Interviewer: The target is a bacterial response regulator receiver modulated diguanylate cyclase, possibly just one domain of it: MDTKKVVLVVDDVPEIIEVITTVLSRDNIESIVATSGHEGIDMAKKHKPNLILLDFKMPDMDGAETLQKLRQDPETKDIKVIFLTAFGDIKKLEMEMEPEHAAVIGNTPVLQKGGDIGVLRDTIRKYLEM

The starting binder is a nanobody: QVQLVESGGGLVQAGGSLRLSCAASGFTISSYSMAWFRRAPGKEREFVAYIIRSGDITEYTDSVKGRFTISRDHAKNTVSLQMNSLRPEDTAVYYCAKQDIEDHIVYWYWGQGTRVTVSA

Predicted starting complex, target first:
């Protein structure tokens, strides 16, 4: 299968975007970038990526709110999402989120930004069905 | 007009060394992430090494770790790949590449490549 996979990376930290997109280039994955939740929603609608890597903590509109808006829009509601977080524990992340956002986040997978690069690549490839 | 010109390829015996150089023009290498990729005969192009613009963070594909070193010279506006303890499996065309973002899309701008042949 020669179809190139497209990943949208949403993170307000330029260095994080640069590291992730460089890692994805190793696997011949096309990257689209956004530096805010609003920009991420716009890019998701425009490009219809196969997967969104979504930073959880961002100023103005965080990852939980961004995901909620993506799921409310028929054009983006089915796009797969993985959260990126500095936290390595889903329970710690859940303790910091508002209860009303927990239902939206649900079973959305979470990856640690500073974690093992191999784990990051393997998880992304799994969700891209590679 | 962005240009990347690779040089330093050639024929070398296994166990030998080569230093590849990539002269960049039309941009300042310190402002971009740079990488080396390679394409062996009959294989897909693969990542070799990168150096991130915002630091001295480097990474290498597993098969070259400890043998290859990526570096850049800001005064000469060049990126280099020092290749030691070369193996026949390192035979490939080596490409210098510049990462860029245009209209939110990330892409690599490629040079023409320099051929490395490692004989047994």
């Amino acid at each position: 299968m020669d179809t190139k996979k497209v990943v949208l990376v949403v993170d307000d930290v330029p260095e994080i975007i640069e590291v992730i997109t460089t890692v994805l280039s190793r696997d011949n994955i096309e990257s689209i970038v956004a530096t805010s939740g609003h920009e991420g929603i716009d890019m998701a609608k425009k490009h219809k990526p196969n997967l969104i890597l979504l930073d959880f903590k961002m100023p103005d509109m965080d990852g939980a709110e961004t995901l909620q808006k993506l799921r409310q829009d028929p054009e983006t509601k089915d796009i797969k999402v993985i959260f990126l977080t500095a936290f390595g524990d889903i329970k710690k992340l859940e303790m910091e989120m508002e209860p009303e956002h927990a239902a939206v986040i649900g079973n959305t997978p979470v990856l640690q930004k500073g974690g093992d690069i191999g784990v990051l690549r393997d998880t992304i490839r799994k969700y891209l069905e590679m | 007009q962005v240009q990347l010109v690779e040089s330093g390829g050639g024929l070398v015996q296994a166990g030998g060394s080569l230093r590849l150089s990539c002269a960049a023009s039309g941009f300042t290498i310190s402002s971009y992430s740079m990488a080396w990729f390679r394409r062996a005969p009959g294989k897909e192009r693969e990542f070799v090494a990168y150096i991130i613009r915002s630091g001295d963070i480097t990474e290498y594909t597993d098969s070259v770790k400890g043998r290859f070193t990526i570096s850049r010279d800001h005064a000469k506006n060049t990126v280099s790949l020092q290749m030691n303890s070369l193996r026949p499996e390192d035979t490939a065309v080596y490409y210098c590449a510049k990462q860029d973002i245009e209209d939110h899309i990330v892409y690599w701008y490629w040079g023409q490549g320099t051929r490395v042949t490692v004989s047994a």

Where do they meet?

Designer: Numbering each chain sequentially, the nanobody covers a target helix bearing Glu18, Thr21, Thr22 and Ser25. Its third binding loop, CDR3, also runs along the target strand from Glu30 to Val33. Every structure and binding outcome here comes from computational prediction rather than measurement.

Interviewer: Each trial is compared with the best design so far, the baseline. What does Val106 to Tyr do?

Designer: It scores far below the starting design. Val106, in CDR3, rests against target Thr21 and Ser31 and shares a backbone hydrogen bond with the latter. The tyrosine variant has no reliable placement, so crowding by the larger ring is only an inference.

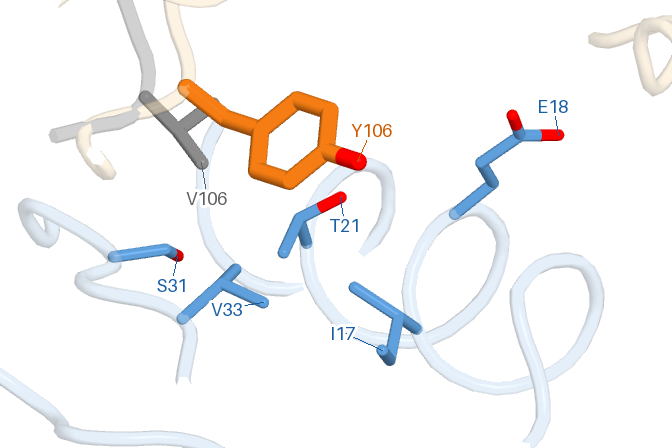
Val106 to Tyr near target Thr21 and Ser31, with the old side chain gray, the new one orange and target residues blue. Throughout, dashed lines are the polar contacts of just the one model drawn; only those that persist from model to model count as bonds in the text.

Interviewer: And next door, Ile105 to Arg?

Designer: That is expected to be a stronger binder, and it becomes the baseline. Isoleucine touches target Ile32 and His47. Arginine keeps the Ile32 contact, hydrogen-bonds to His47 and adds a salt bridge to target Glu30. Its hydrocarbon stem and positive tip seem to suit this partly greasy, partly acidic patch.

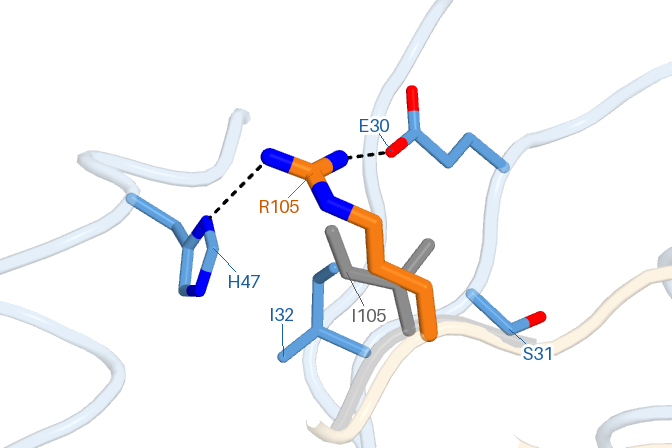
Ile105 to Arg beside target Glu30, Ile32 and His47.

Interviewer: What about Arg105 to Asn?

Designer: It scores below the baseline. The shorter, neutral asparagine still meets target Ile32 but loses the bonds to Glu30 and His47, which probably explains the drop. Binder Trp108 also loses contact with target Thr22. Arginine stays.

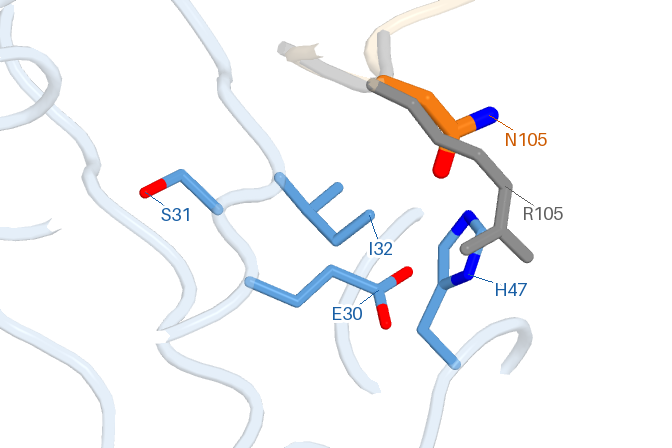
Arg105 to Asn with target Glu30, Ile32 and His47.

Interviewer: How does Ile52 to Arg fare together with Trp108 to Tyr?

Designer: The pair scores far below the baseline. Ile52, in CDR2, touches target Glu18 and Val19, while Trp108, in CDR3, covers target Thr22 and hydrogen-bonds to Ser25. No dependable arrangement emerges afterward, and I cannot separate the added charge from the smaller ring.

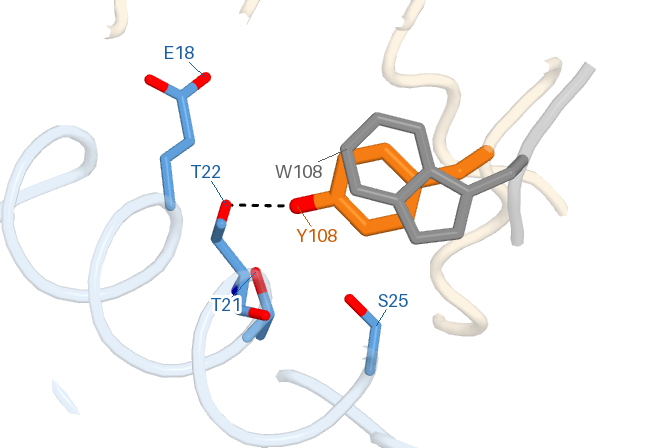
Trp108 to Tyr near target Thr22 and Ser25.

Interviewer: What happens with Tyr50 to Trp?

Designer: It scores about level, so tyrosine stays. This CDR2 residue lies against target Thr22 and Arg26. Tryptophan trades Arg26 for Val19 and hydrogen-bonds to Thr22, but binder Ile52, Arg53 and Trp108 each give up an interaction with the helix. The gains and losses may cancel.

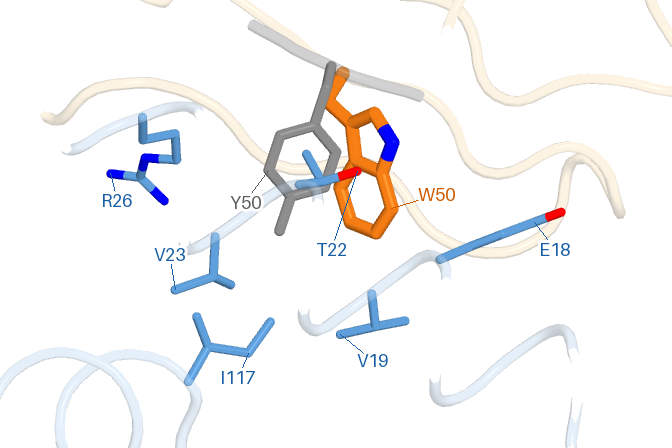
Tyr50 to Trp among target Val19, Thr22 and Arg26.

Interviewer: And Trp108 to Asn?

Designer: A much weaker binder is expected. The variant cannot be placed with confidence. A small amide presumably cannot replace the broad ring lying over target Thr22 and Ser25, even though both side chains can donate hydrogen bonds.

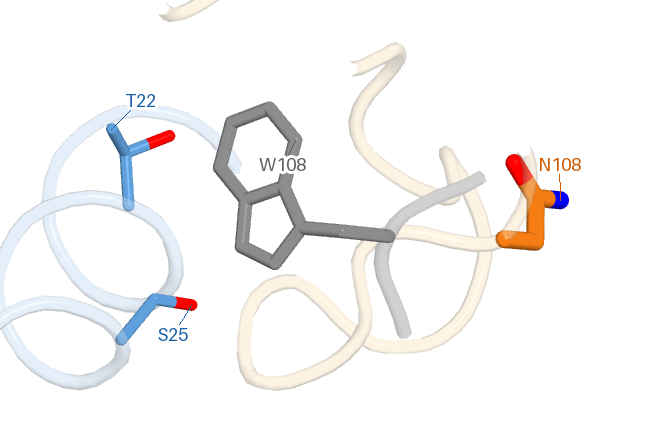
Trp108 to Asn, laid onto the earlier design's pose, with target Thr22 and Ser25.

Interviewer: What about Arg105 to Trp with Val106 to His?

Designer: Together they score below the baseline. Trp105 touches target Val6, Glu30, Ile32 and His47, but without arginine's salt bridge or hydrogen bond. His106 preserves valine's contacts, while binder Asp103 loses its salt bridge to target Lys46. Broader contact apparently fails to repay the lost charge pairing, though neither edit is isolated.

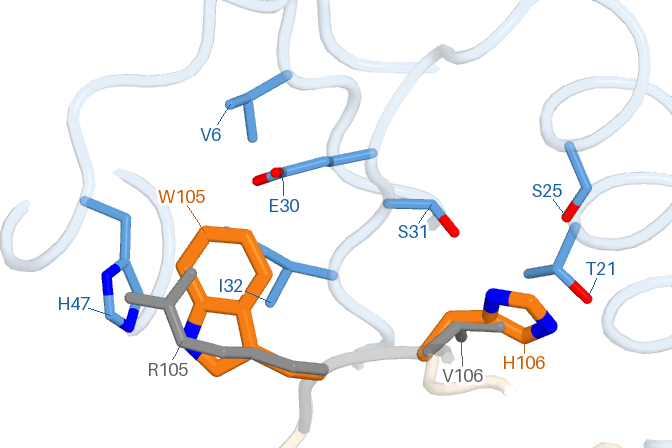
Arg105 to Trp and Val106 to His near target Thr21, Glu30, Ser31, Ile32 and His47.

Interviewer: In CDR1, what does Ser33 to Arg do?

Designer: It scores far below the baseline. Serine sits against target Glu18 and hydrogen-bonds to it. Arginine might seem a natural partner for glutamate, yet no trustworthy pose results. I infer that there is too little room for it.

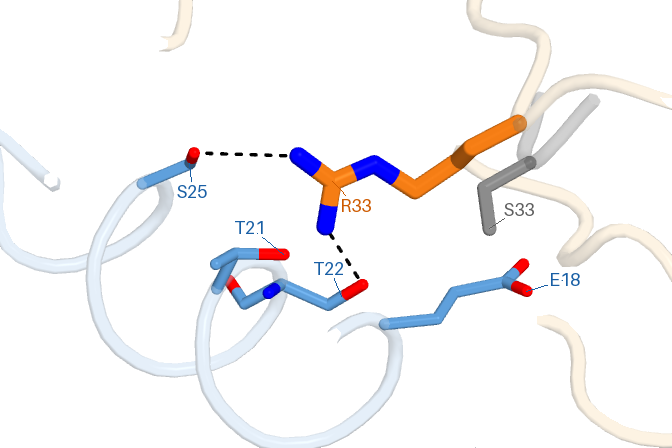
Ser33 to Arg beside target Glu18, Thr21 and Thr22.

Interviewer: How about Tyr50 to Gln plus Asp103 to Gln?

Designer: This is expected to be a weaker binder. Gln50 hydrogen-bonds to target Thr22 but leaves Arg26, and neutral Gln103, in CDR3, forfeits the salt bridge to target Lys46. Some contacts appear elsewhere, but binder Ser33, Arg105 and Val106 lose hydrogen bonds. Either edit could be responsible.

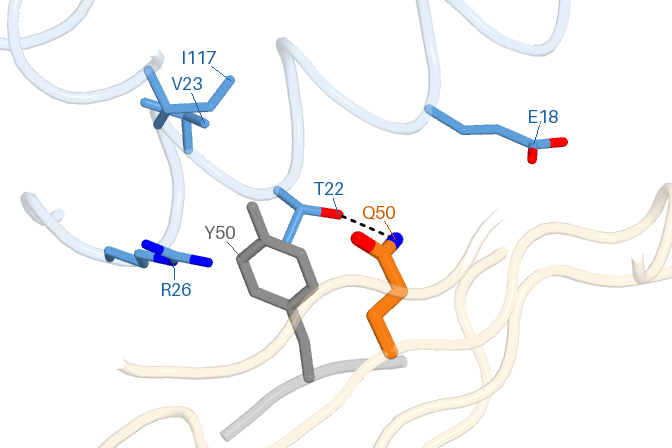
Tyr50 to Gln near target Thr22 and Arg26.

Interviewer: And Glu59 to Val?

Designer: That scores far below the baseline. Glu59, in CDR2, leans on target Ile117, and the valine variant finds no convincing position. That modest contact doesn't explain so large a loss.

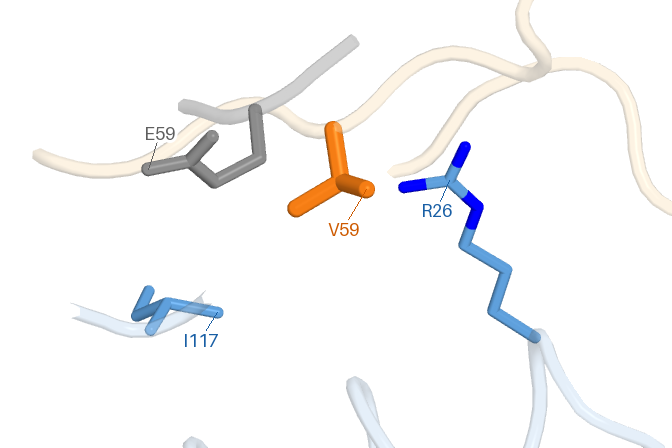
Glu59 to Val with target Arg26 and Ile117.

Interviewer: What comes of Arg53 to Ala with His104 to Asp?

Designer: The expectation is a much weaker binder. Arg53, in CDR2, forms a salt bridge with target Glu18. His104, in CDR3, bonds to the backbone of target Val33 and touches Glu39 and Met43. The new geometry is uncertain, but removing a charge pair or putting an acid near target Glu39 could each hurt.

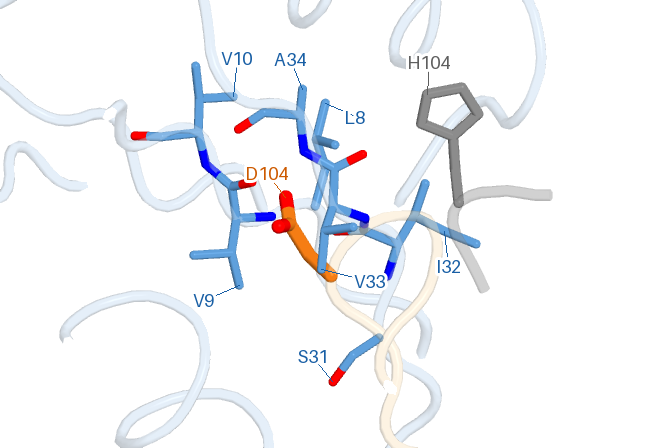
His104 to Asp, laid onto the earlier design's pose, near target Ile32, Val33 and Ala34.

Interviewer: What about Ser33 to Ala with Asp56 to Gly?

Designer: This scores above the baseline, and both edits carry forward. Ala33 loses serine's side-chain hydrogen bond to target Glu18 but keeps the backbone bond and close contact. Position 56, in CDR2, has no lasting target contact either way, and binder Ile52 shifts from target Val19 to Glu15. Glycine may let the loop settle differently, but the contacts don't establish which edit helps.

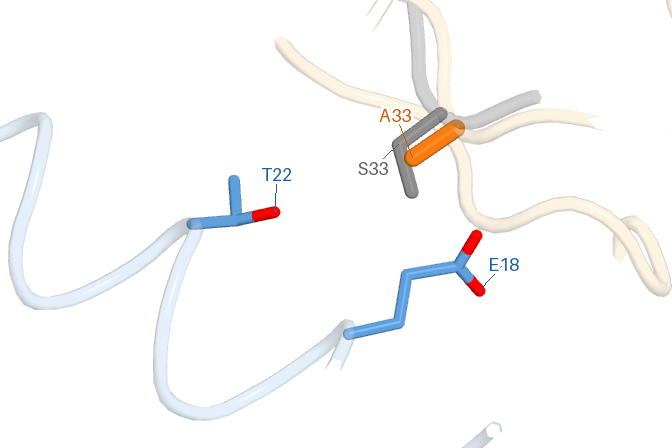
Ser33 to Ala beside target Glu18 and Thr22.

Interviewer: And Glu59 to Arg with Gln99 to Leu?

Designer: They score far below the new baseline. Glu59 only grazes target Arg26 and Ile117, while Gln99, in CDR3, hydrogen-bonds to target Thr21 and Thr22. With no reliable pose, I can only suggest causes: leucine's side chain cannot make those bonds, and arginine may repel target Arg26.

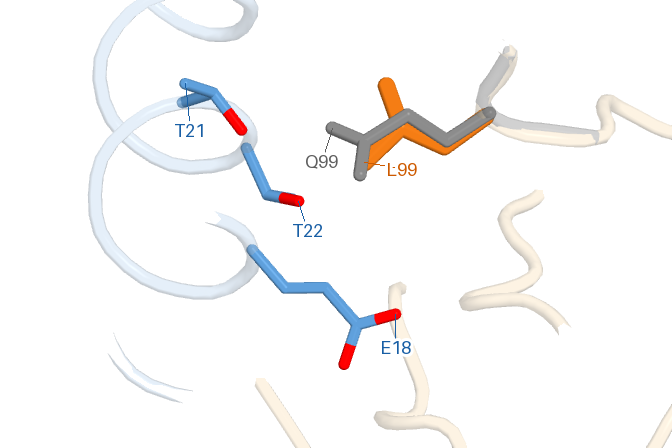
Gln99 to Leu, laid onto the earlier design's pose, with target Glu18, Thr21 and Thr22.

Interviewer: How does Ala33 to Ser do alongside Arg105 to Ser?

Designer: It is expected to be a far weaker binder. Ser33 regains its side-chain bond to target Glu18 but loses the backbone bond and snug fit. Ser105 merely brushes target Ser31, Ile32 and His47, with no bridge to Glu30. Binder Arg53 and Gln99 also lose hydrogen bonds. The earlier asparagine trial makes losing arginine a plausible cause, though both edits may contribute.

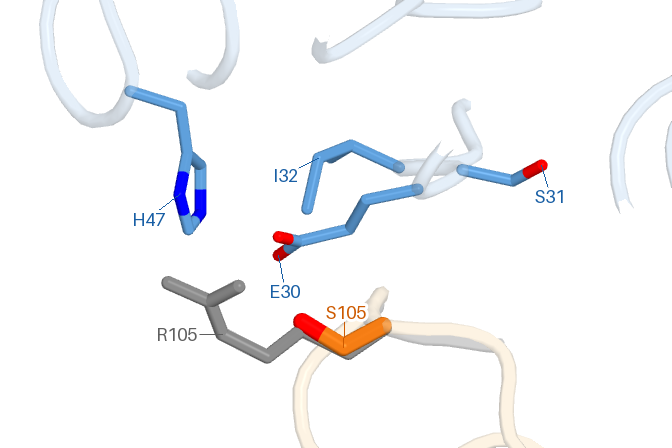
Arg105 to Ser near target Glu30, Ile32 and His47.

Interviewer: What about Tyr50 to Phe with Ile52 to Val?

Designer: The pair scores above the baseline and replaces it. Tyr50 touches only target Thr22 at this stage, whereas Phe50 also reaches Glu18 and Val19. Val52 stays against target Glu15, which binder Arg53 and Ser54 now engage too, and framework Phe47 meets target Thr22. In exchange, binder Arg105 and Val106 lose hydrogen bonds, and Trp108 fits less closely against target Ser25. Trimming both side chains may seat CDR2 better on the helix.

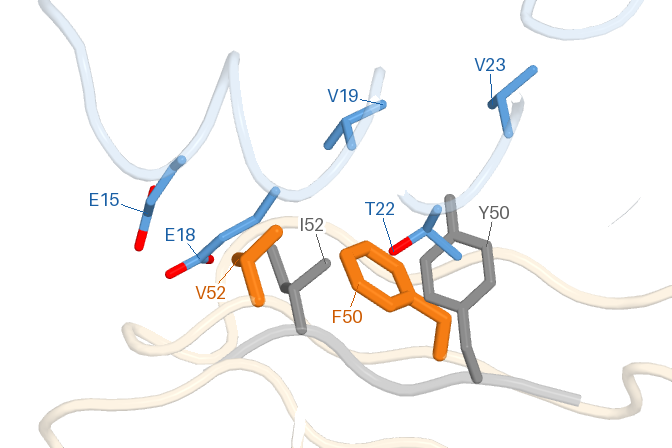
Tyr50 to Phe and Ile52 to Val along target Glu15, Glu18, Val19 and Thr22.

Interviewer: And Phe50 to Glu with Arg53 to Lys?

Designer: That scores far below the baseline. Glu50 hydrogen-bonds to target Thr22 but loses Glu18 and Val19, while Lys53 keeps the salt bridge to target Glu18 but leaves Glu15. Binder Ser54, Ile57 and Gln99 lose interactions, although Val52, Asp103 and Arg105 gain some. An acid probably suits this acidic helix poorly, but the lysine may share the blame.

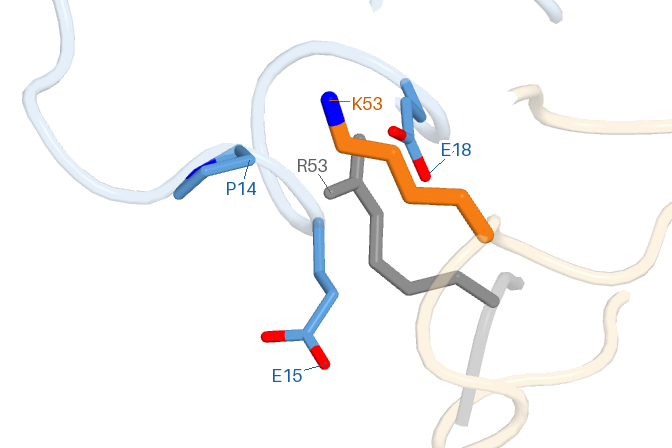
Arg53 to Lys near target Pro14, Glu15 and Glu18.

Interviewer: Which design is best overall?

Designer: The one carrying Ser33 to Ala, Tyr50 to Phe, Ile52 to Val, Asp56 to Gly and Ile105 to Arg. It scores far above the start, and its predicted interface is moderately confident.

Its sequence is: QVQLVESGGGLVQAGGSLRLSCAASGFTISSYAMAWFRRAPGKEREFVAFIVRSGGITEYTDSVKGRFTISRDHAKNTVSLQMNSLRPEDTAVYYCAKQDIEDHRVYWYWGQGTRVTVSA

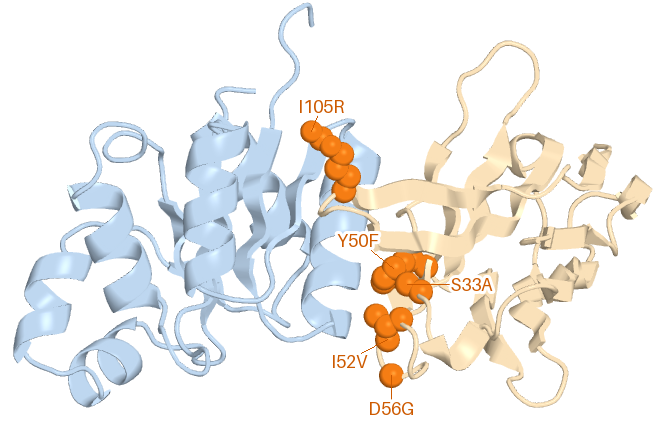
The final complex, with the target pale blue, the binder pale orange and side chains that differ from the start as orange spheres.

Interviewer: So what does this target want from a binder?

Designer: Along the helix, the predictions favor a small residue at binder position 33 and Arg53 beside target Glu18, an aromatic ring at 50 over target Val19 and Thr22, Gln99 bonding to the target's threonines, and the broad Trp108 by target Thr22 and Ser25. Along the strand, they favor a long, positive side chain at 105 to reach target Glu30, with His104 holding the backbone of target Val33 and a compact Val106. Ala33 with Gly56, and Phe50 with Val52, are supported only as pairs.

They disfavor arginine at binder position 33, tyrosine at 106, valine at 59, and asparagine at 105 or 108. Less certainly, since those edits come paired, they argue against acids at 50 or 104, near the target's own glutamates.